A nanobody against bacterial acyl carrier protein, mutation by mutation

The target, a bacterial acyl carrier protein: MQDFPIEELYRIMSEVFMQYDFAFRPDMGAKDVPGWDSLNHSVLMMDIGNATGVDLSPEETAKLPSIGALHALILERMAQLG

The starting nanobody: QVQLQESGGGLVQAGGSLRLSCAASGSISGAVRLGWYRQAPGKQRELVAAIIIGGILEYANSVKGRFTISRDNAANTVYLQMNSLKPEDTAVYYCNVLIAPSLWDSSDYWGQGTQVTVSS

Residues are numbered sequentially along each chain, not by an antibody scheme. All structures here are models, and every effect on binding was computed rather than measured.

The site comprised two stretches of the target, roughly R25 to H41 and T61 to A72, each part loop and part helix. The nanobody's CDR3 reached between them: L103 made backbone hydrogen bonds to the target's A30, A62 and L64, and W104 lay against A30, W36, D37, H41 and A62. Alongside, the binder's V32, I52, I56 and A100 covered the target's P26, D27, P65 and S66. Salt bridges joined binder R33 to target D27 and binder E58 to target R25.

Trial 1 introduced A100T/L103M into CDR3. A100 had rested on the target's P65, while L103, besides its backbone bonds, had packed against W36, L64 and S66. Predicted affinity was far lower than for the starting design, and no reliable pose emerged. Threonine may have crowded the proline, or flexible methionine may have filled the leucine's place poorly; the pair could not be separated.

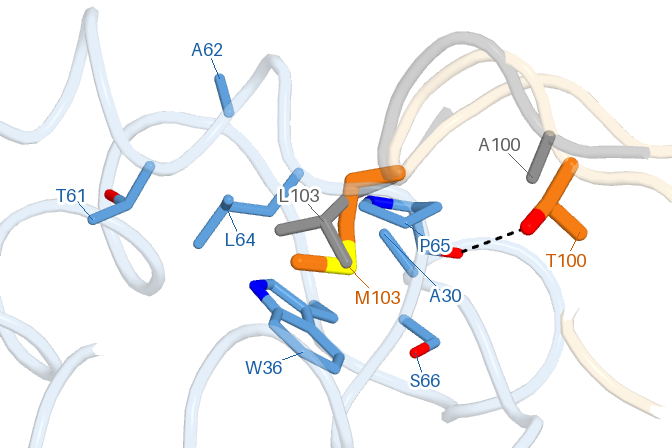
Binder mutations A100T and L103M near target W36, L64, P65 and S66, with old side chains gray, new ones orange and target residues blue. These views use one predicted model apiece and draw its polar contacts as dashes; only those that persist from model to model count as bonds in the text.

Trial 2, again on the starting design, was R33G/S102G. R33 in CDR1 had paired with the target's D27, and S102 in CDR3 had leaned on K63. The combination was computed to be strongly unfavorable, leaving the complex without a trustworthy model. Glycine at 33 cannot form the salt bridge, and both glycines could have loosened their loops.

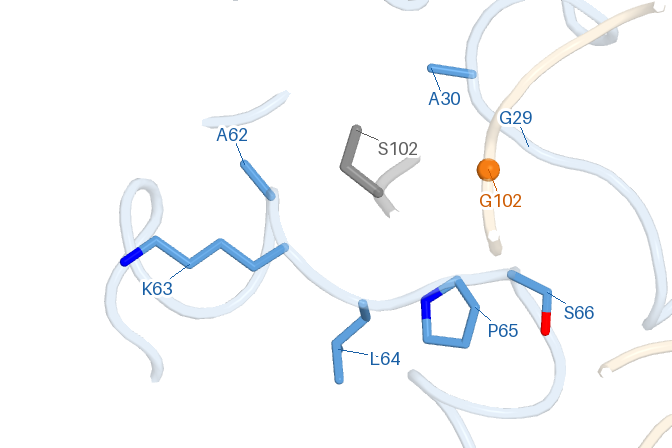
S102G overlaid on the earlier pose, beside target A62, K63, L64 and P65.

Trial 3 tested R33Y/S106P, replacing the same partner of D27 and a CDR3 serine that only grazed the target's K31. It underperformed the start badly in silico and could not be docked with confidence. Tyrosine lacks the charge that complements an aspartate, and proline restricts the backbone, so either change might have been responsible.

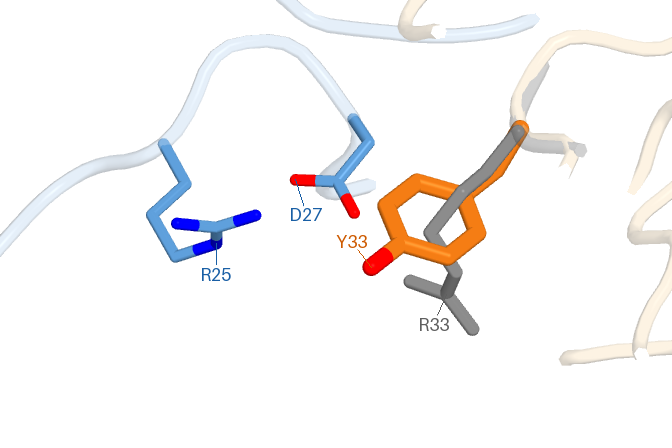
R33Y overlaid on the earlier pose, with target R25 and D27.

Trial 4 combined G54F/L103I. G54 in CDR2 had made no lasting contact, whereas L103 sat against the target's W36, L64 and S66. The predicted effect was positive, and this became the best design so far. F54 now lay on the target helix at G68, A69 and A72. I103 kept the backbone bonds and packed against G29, W36, A62 and S66, while the binder's S102 eased away from K63. Glycine and alanine leave a flat helical face that plausibly suits an aromatic ring, although the gain cannot be assigned to either mutation alone.

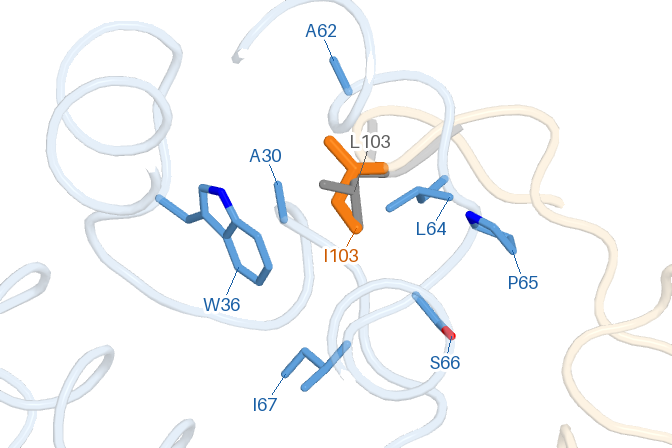
L103I among target A30, W36, A62, L64 and S66.

Trial 5 added I53L/S102D to that design. I53 in CDR2 had brushed the target's P26, P65, S66 and A69, and S102 had lightly touched A62 through P65. Predicted affinity was much lower, with no dependable placement of the nanobody. One mutation rearranged a hydrophobic side chain and the other put a charge near the centre of the interface, but this trial alone could not distinguish their effects.

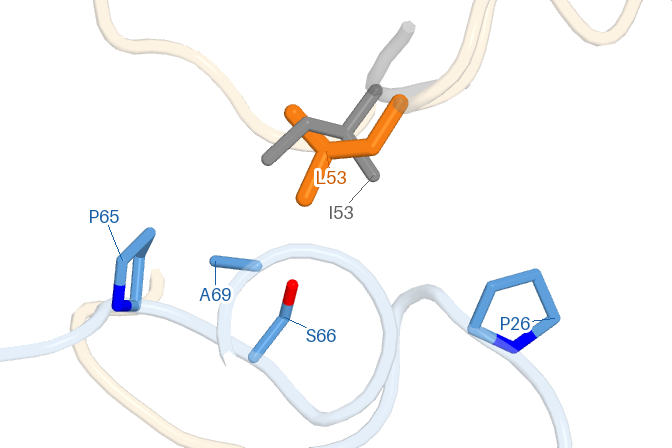
I53L overlaid on the earlier pose, near target P26, P65, S66 and A69.

Trial 6 made S102D by itself, at the serine skimming the target's A62 through P65. This was computed to be highly unfavorable, and again the pose was uncertain. The aspartate was therefore enough to account for the previous result. The target's K63 might look like a partner for an acid, but position 102 adjoins the residue making the backbone bonds, and I suspect a larger, charged group was hard to accommodate there.

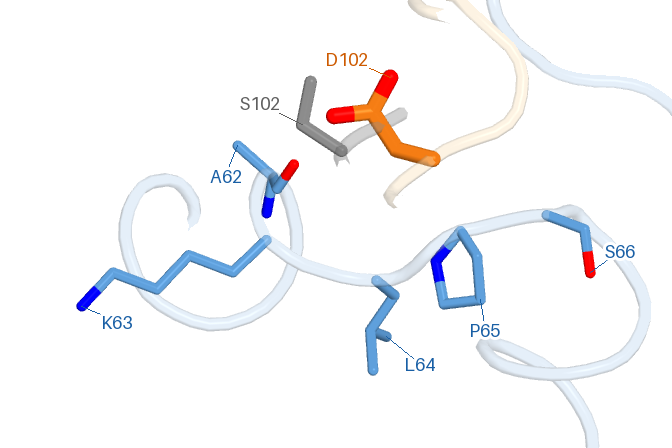
S102D overlaid on the earlier pose, alongside target A62 through S66.

Trial 7 was I103W, at the isoleucine held among the target's G29, W36, A62 and S66. The predicted effect was sharply negative, and no convincing complex was found. Leucine and isoleucine had both fitted here, so the likely problem was size. An indole could push the chains apart and break the backbone hydrogen bonds.

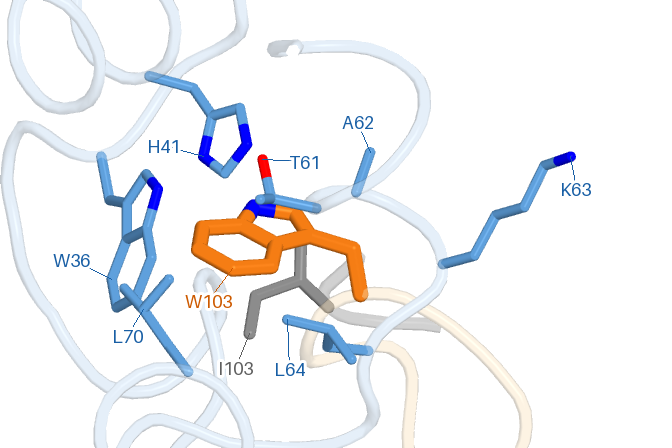
I103W overlaid on the earlier pose, with target W36, H41, T61, A62 and L64.

Trial 8 paired V32Q/S106I. V32 in CDR1 had packed against the target's D27, P65 and S66, and S106 by now had a backbone hydrogen bond to K31. In silico the variant greatly underperformed the best design so far, and its binding mode was unresolved. A long polar glutamine may suit the valine's niche poorly, or a branched isoleucine may have disturbed CDR3.

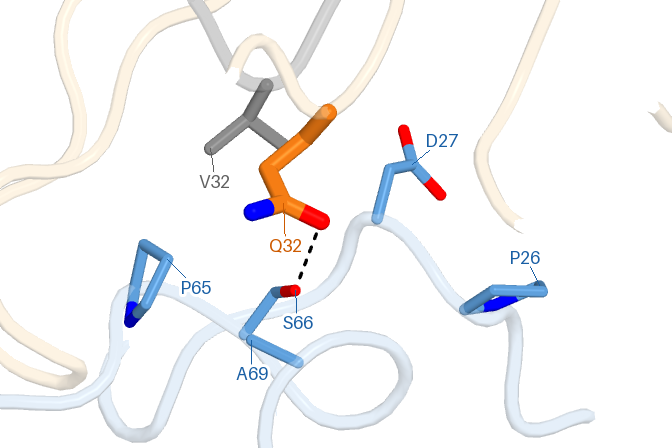
V32Q near target P26, D27, P65 and S66.

Trial 9 tried A100Y/S102T, changing the alanine on the target's P65 and the serine bordering A62 through P65. Predicted affinity was far lower, without a credible pose. Both mutations added bulk where CDR3 ran close to the target. Crowding at 100 would also fit trial 1, but that position was never changed alone.

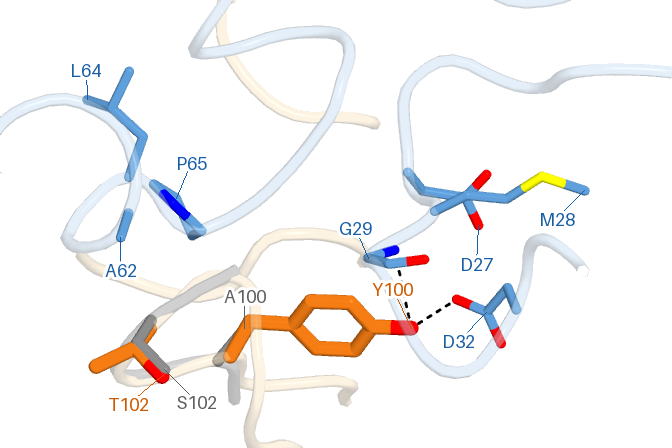
A100Y and S102T with target D27, G29, A62, L64 and P65.

Trial 10 reversed a charge with D105R, at a CDR3 residue that had no persistent contact with the target. The predicted effect was about neutral, and the mutation was not kept. R105 did not engage the target either. Elsewhere, the binder's R33 added packing against D27 and S106 gained a hydrogen bond to K31, with no net benefit. Position 105 probably faced solvent, where either charge was acceptable.

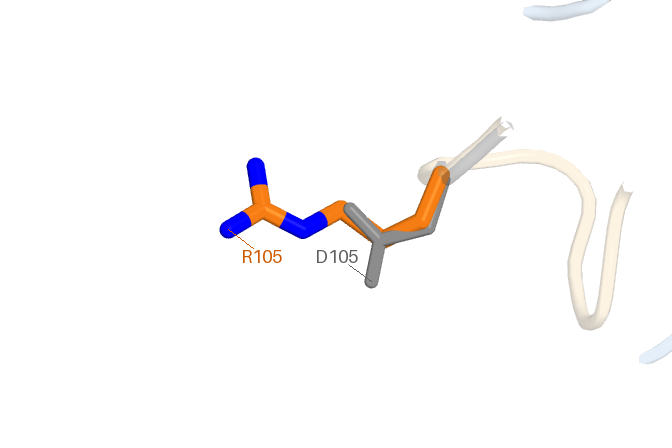
D105R, with no target residue close enough to be drawn.

Trial 11 reversed another charge with E58K, at the CDR2 glutamate paired with the target's R25. The swap was computed to be very unfavorable, and the nanobody no longer settled into a clear pose. Lysine would replace attraction to the arginine with repulsion. Together with trial 10, this suggested that a charge mattered most when it had a partner across the interface.

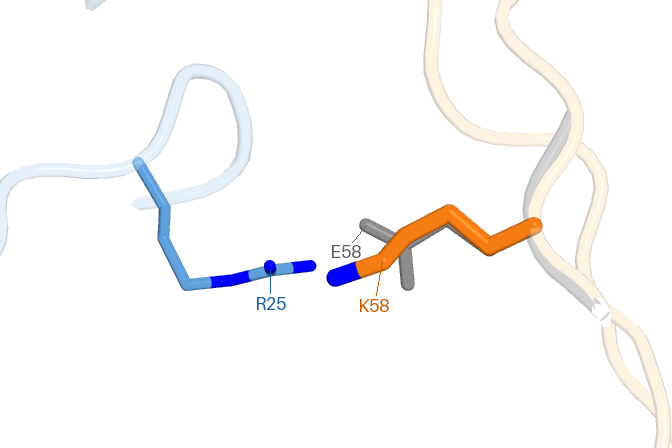
E58K overlaid on the earlier pose, opposite target R25.

Trial 12 was S106W, at the serine whose backbone bonded to the target's K31. It underperformed by a wide margin in silico, giving no reliable structure of the complex. Even a backbone contact depends on the side chain having room, and tryptophan may have displaced the loop. The earlier proline and isoleucine variants were consistent with a preference for serine, though each carried a second mutation.

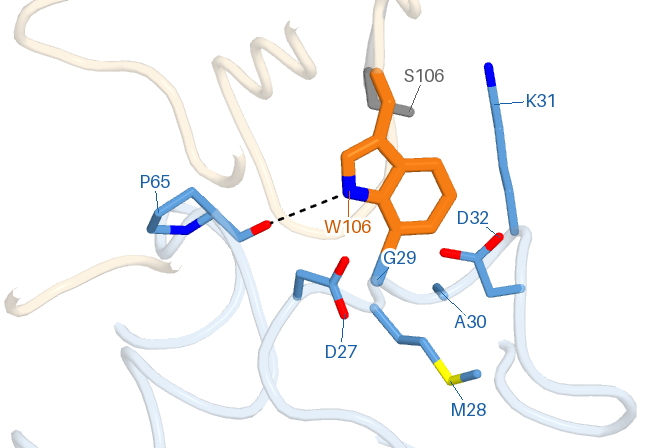
S106W near target G29, A30, K31 and D32.

Trial 13 brought together R33L/F54W. R33 had formed the salt bridge to the target's D27, and F54 had covered G68, A69 and A72. The predicted effect was strongly negative, and the docking was uncertain. Every variant lacking R33 had now fared poorly, which pointed to the salt bridge, but always in the company of another change. The larger ring at 54 could also have been at fault.

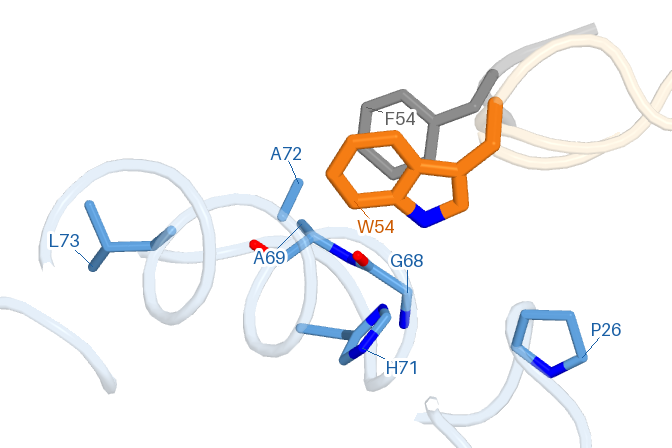
F54W overlaid on the earlier pose, against target G68, A69 and A72.

Trial 14 took I53L alone, at the isoleucine lightly touching the target's P26, P65, S66 and A69. Predicted affinity was higher, so the mutation joined G54F/L103I in the best design so far. L53 still only brushed P65, S66 and A69, and no longer reached P26. These contacts did not explain the gain; perhaps moving the branch away from the backbone helped CDR2 settle. In trial 5, S102D had evidently masked a useful mutation.

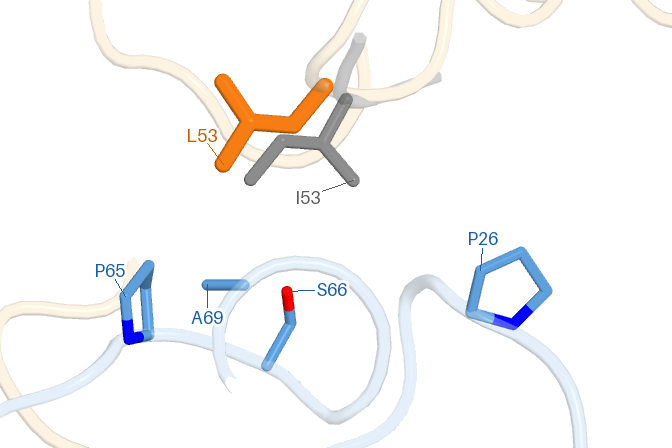
I53L beside target P26, P65, S66 and A69.

Trial 15 applied L53M/S102M to the new design. L53 had been in light contact with the target's P65, S66 and A69, and S102 with A62 through P65. The pair was computed to be markedly unfavorable and yielded no well-defined pose. Methionine at 102 may have been too large, in keeping with the poor showing of every variant that replaced this serine, but a cost at 53 could not be excluded.

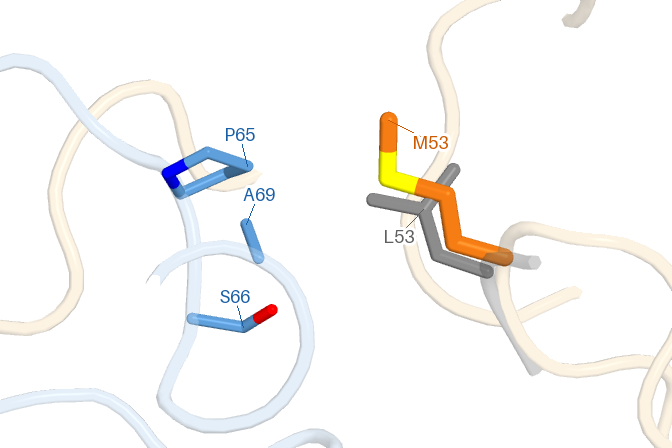
L53M overlaid on the earlier pose, near target P65, S66 and A69.

Trial 16 was I56E, at a CDR2 isoleucine that had packed on the target's P26. It outperformed the best design so far in silico and was kept. E56 made no stable contact with the target, so the contacts offered no explanation. The packing on P26 was apparently dispensable, and a glutamate may be more comfortable at an exposed edge. Longer-range attraction to the target's R25 was conceivable, but no salt bridge appeared.

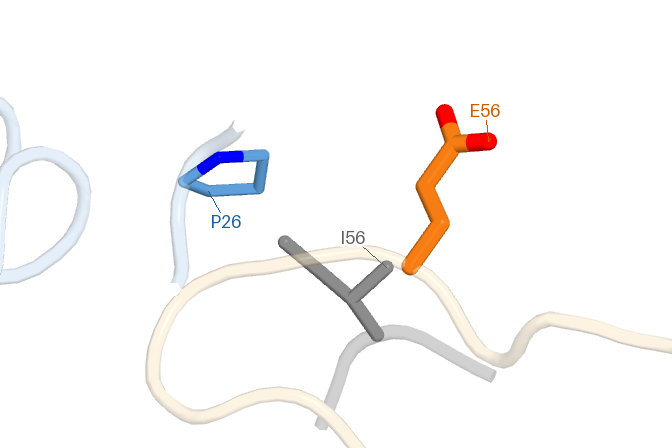
I56E next to target P26.

The best design overall carried I53L/G54F/I56E/L103I. Its predicted affinity was far higher than that of the start, and its interface was modelled with confidence.

The final sequence: QVQLQESGGGLVQAGGSLRLSCAASGSISGAVRLGWYRQAPGKQRELVAAIILFGELEYANSVKGRFTISRDNAANTVYLQMNSLKPEDTAVYYCNVLIAPSIWDSSDYWGQGTQVTVSS

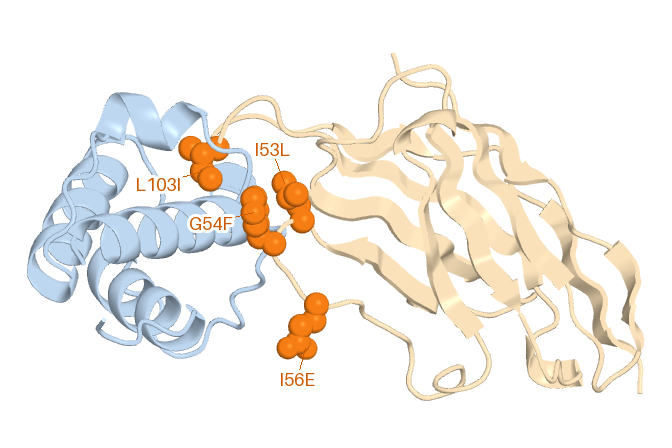
The final complex, with the target pale blue, the binder pale orange and side chains that differ from the start shown as orange spheres.

For this target, the predictions favor a CDR3 that brings the backbone of binder residue 103 against the target's A30, A62 and L64. That position suits a medium aliphatic side chain such as isoleucine, with W104 beside it spreading over the target's W36, D37, S38 and H41. Around this core they favor small residues: serine at 102 and 106 and, on less direct evidence, A100 and V32 against the target's P65.

In CDR2 they favor I52 on the target's P26 and D27, leucine at 53, glutamate at 56, and phenylalanine at 54 on the flat face of G68, A69 and A72, though F54 arrived together with I103. The binder should keep an acid at 58 for the target's R25 and probably arginine at 33 for D27, while 105 accepts either charge. The changes to avoid are tryptophan at 103 or 106, aspartate at 102, and a positive charge facing R25.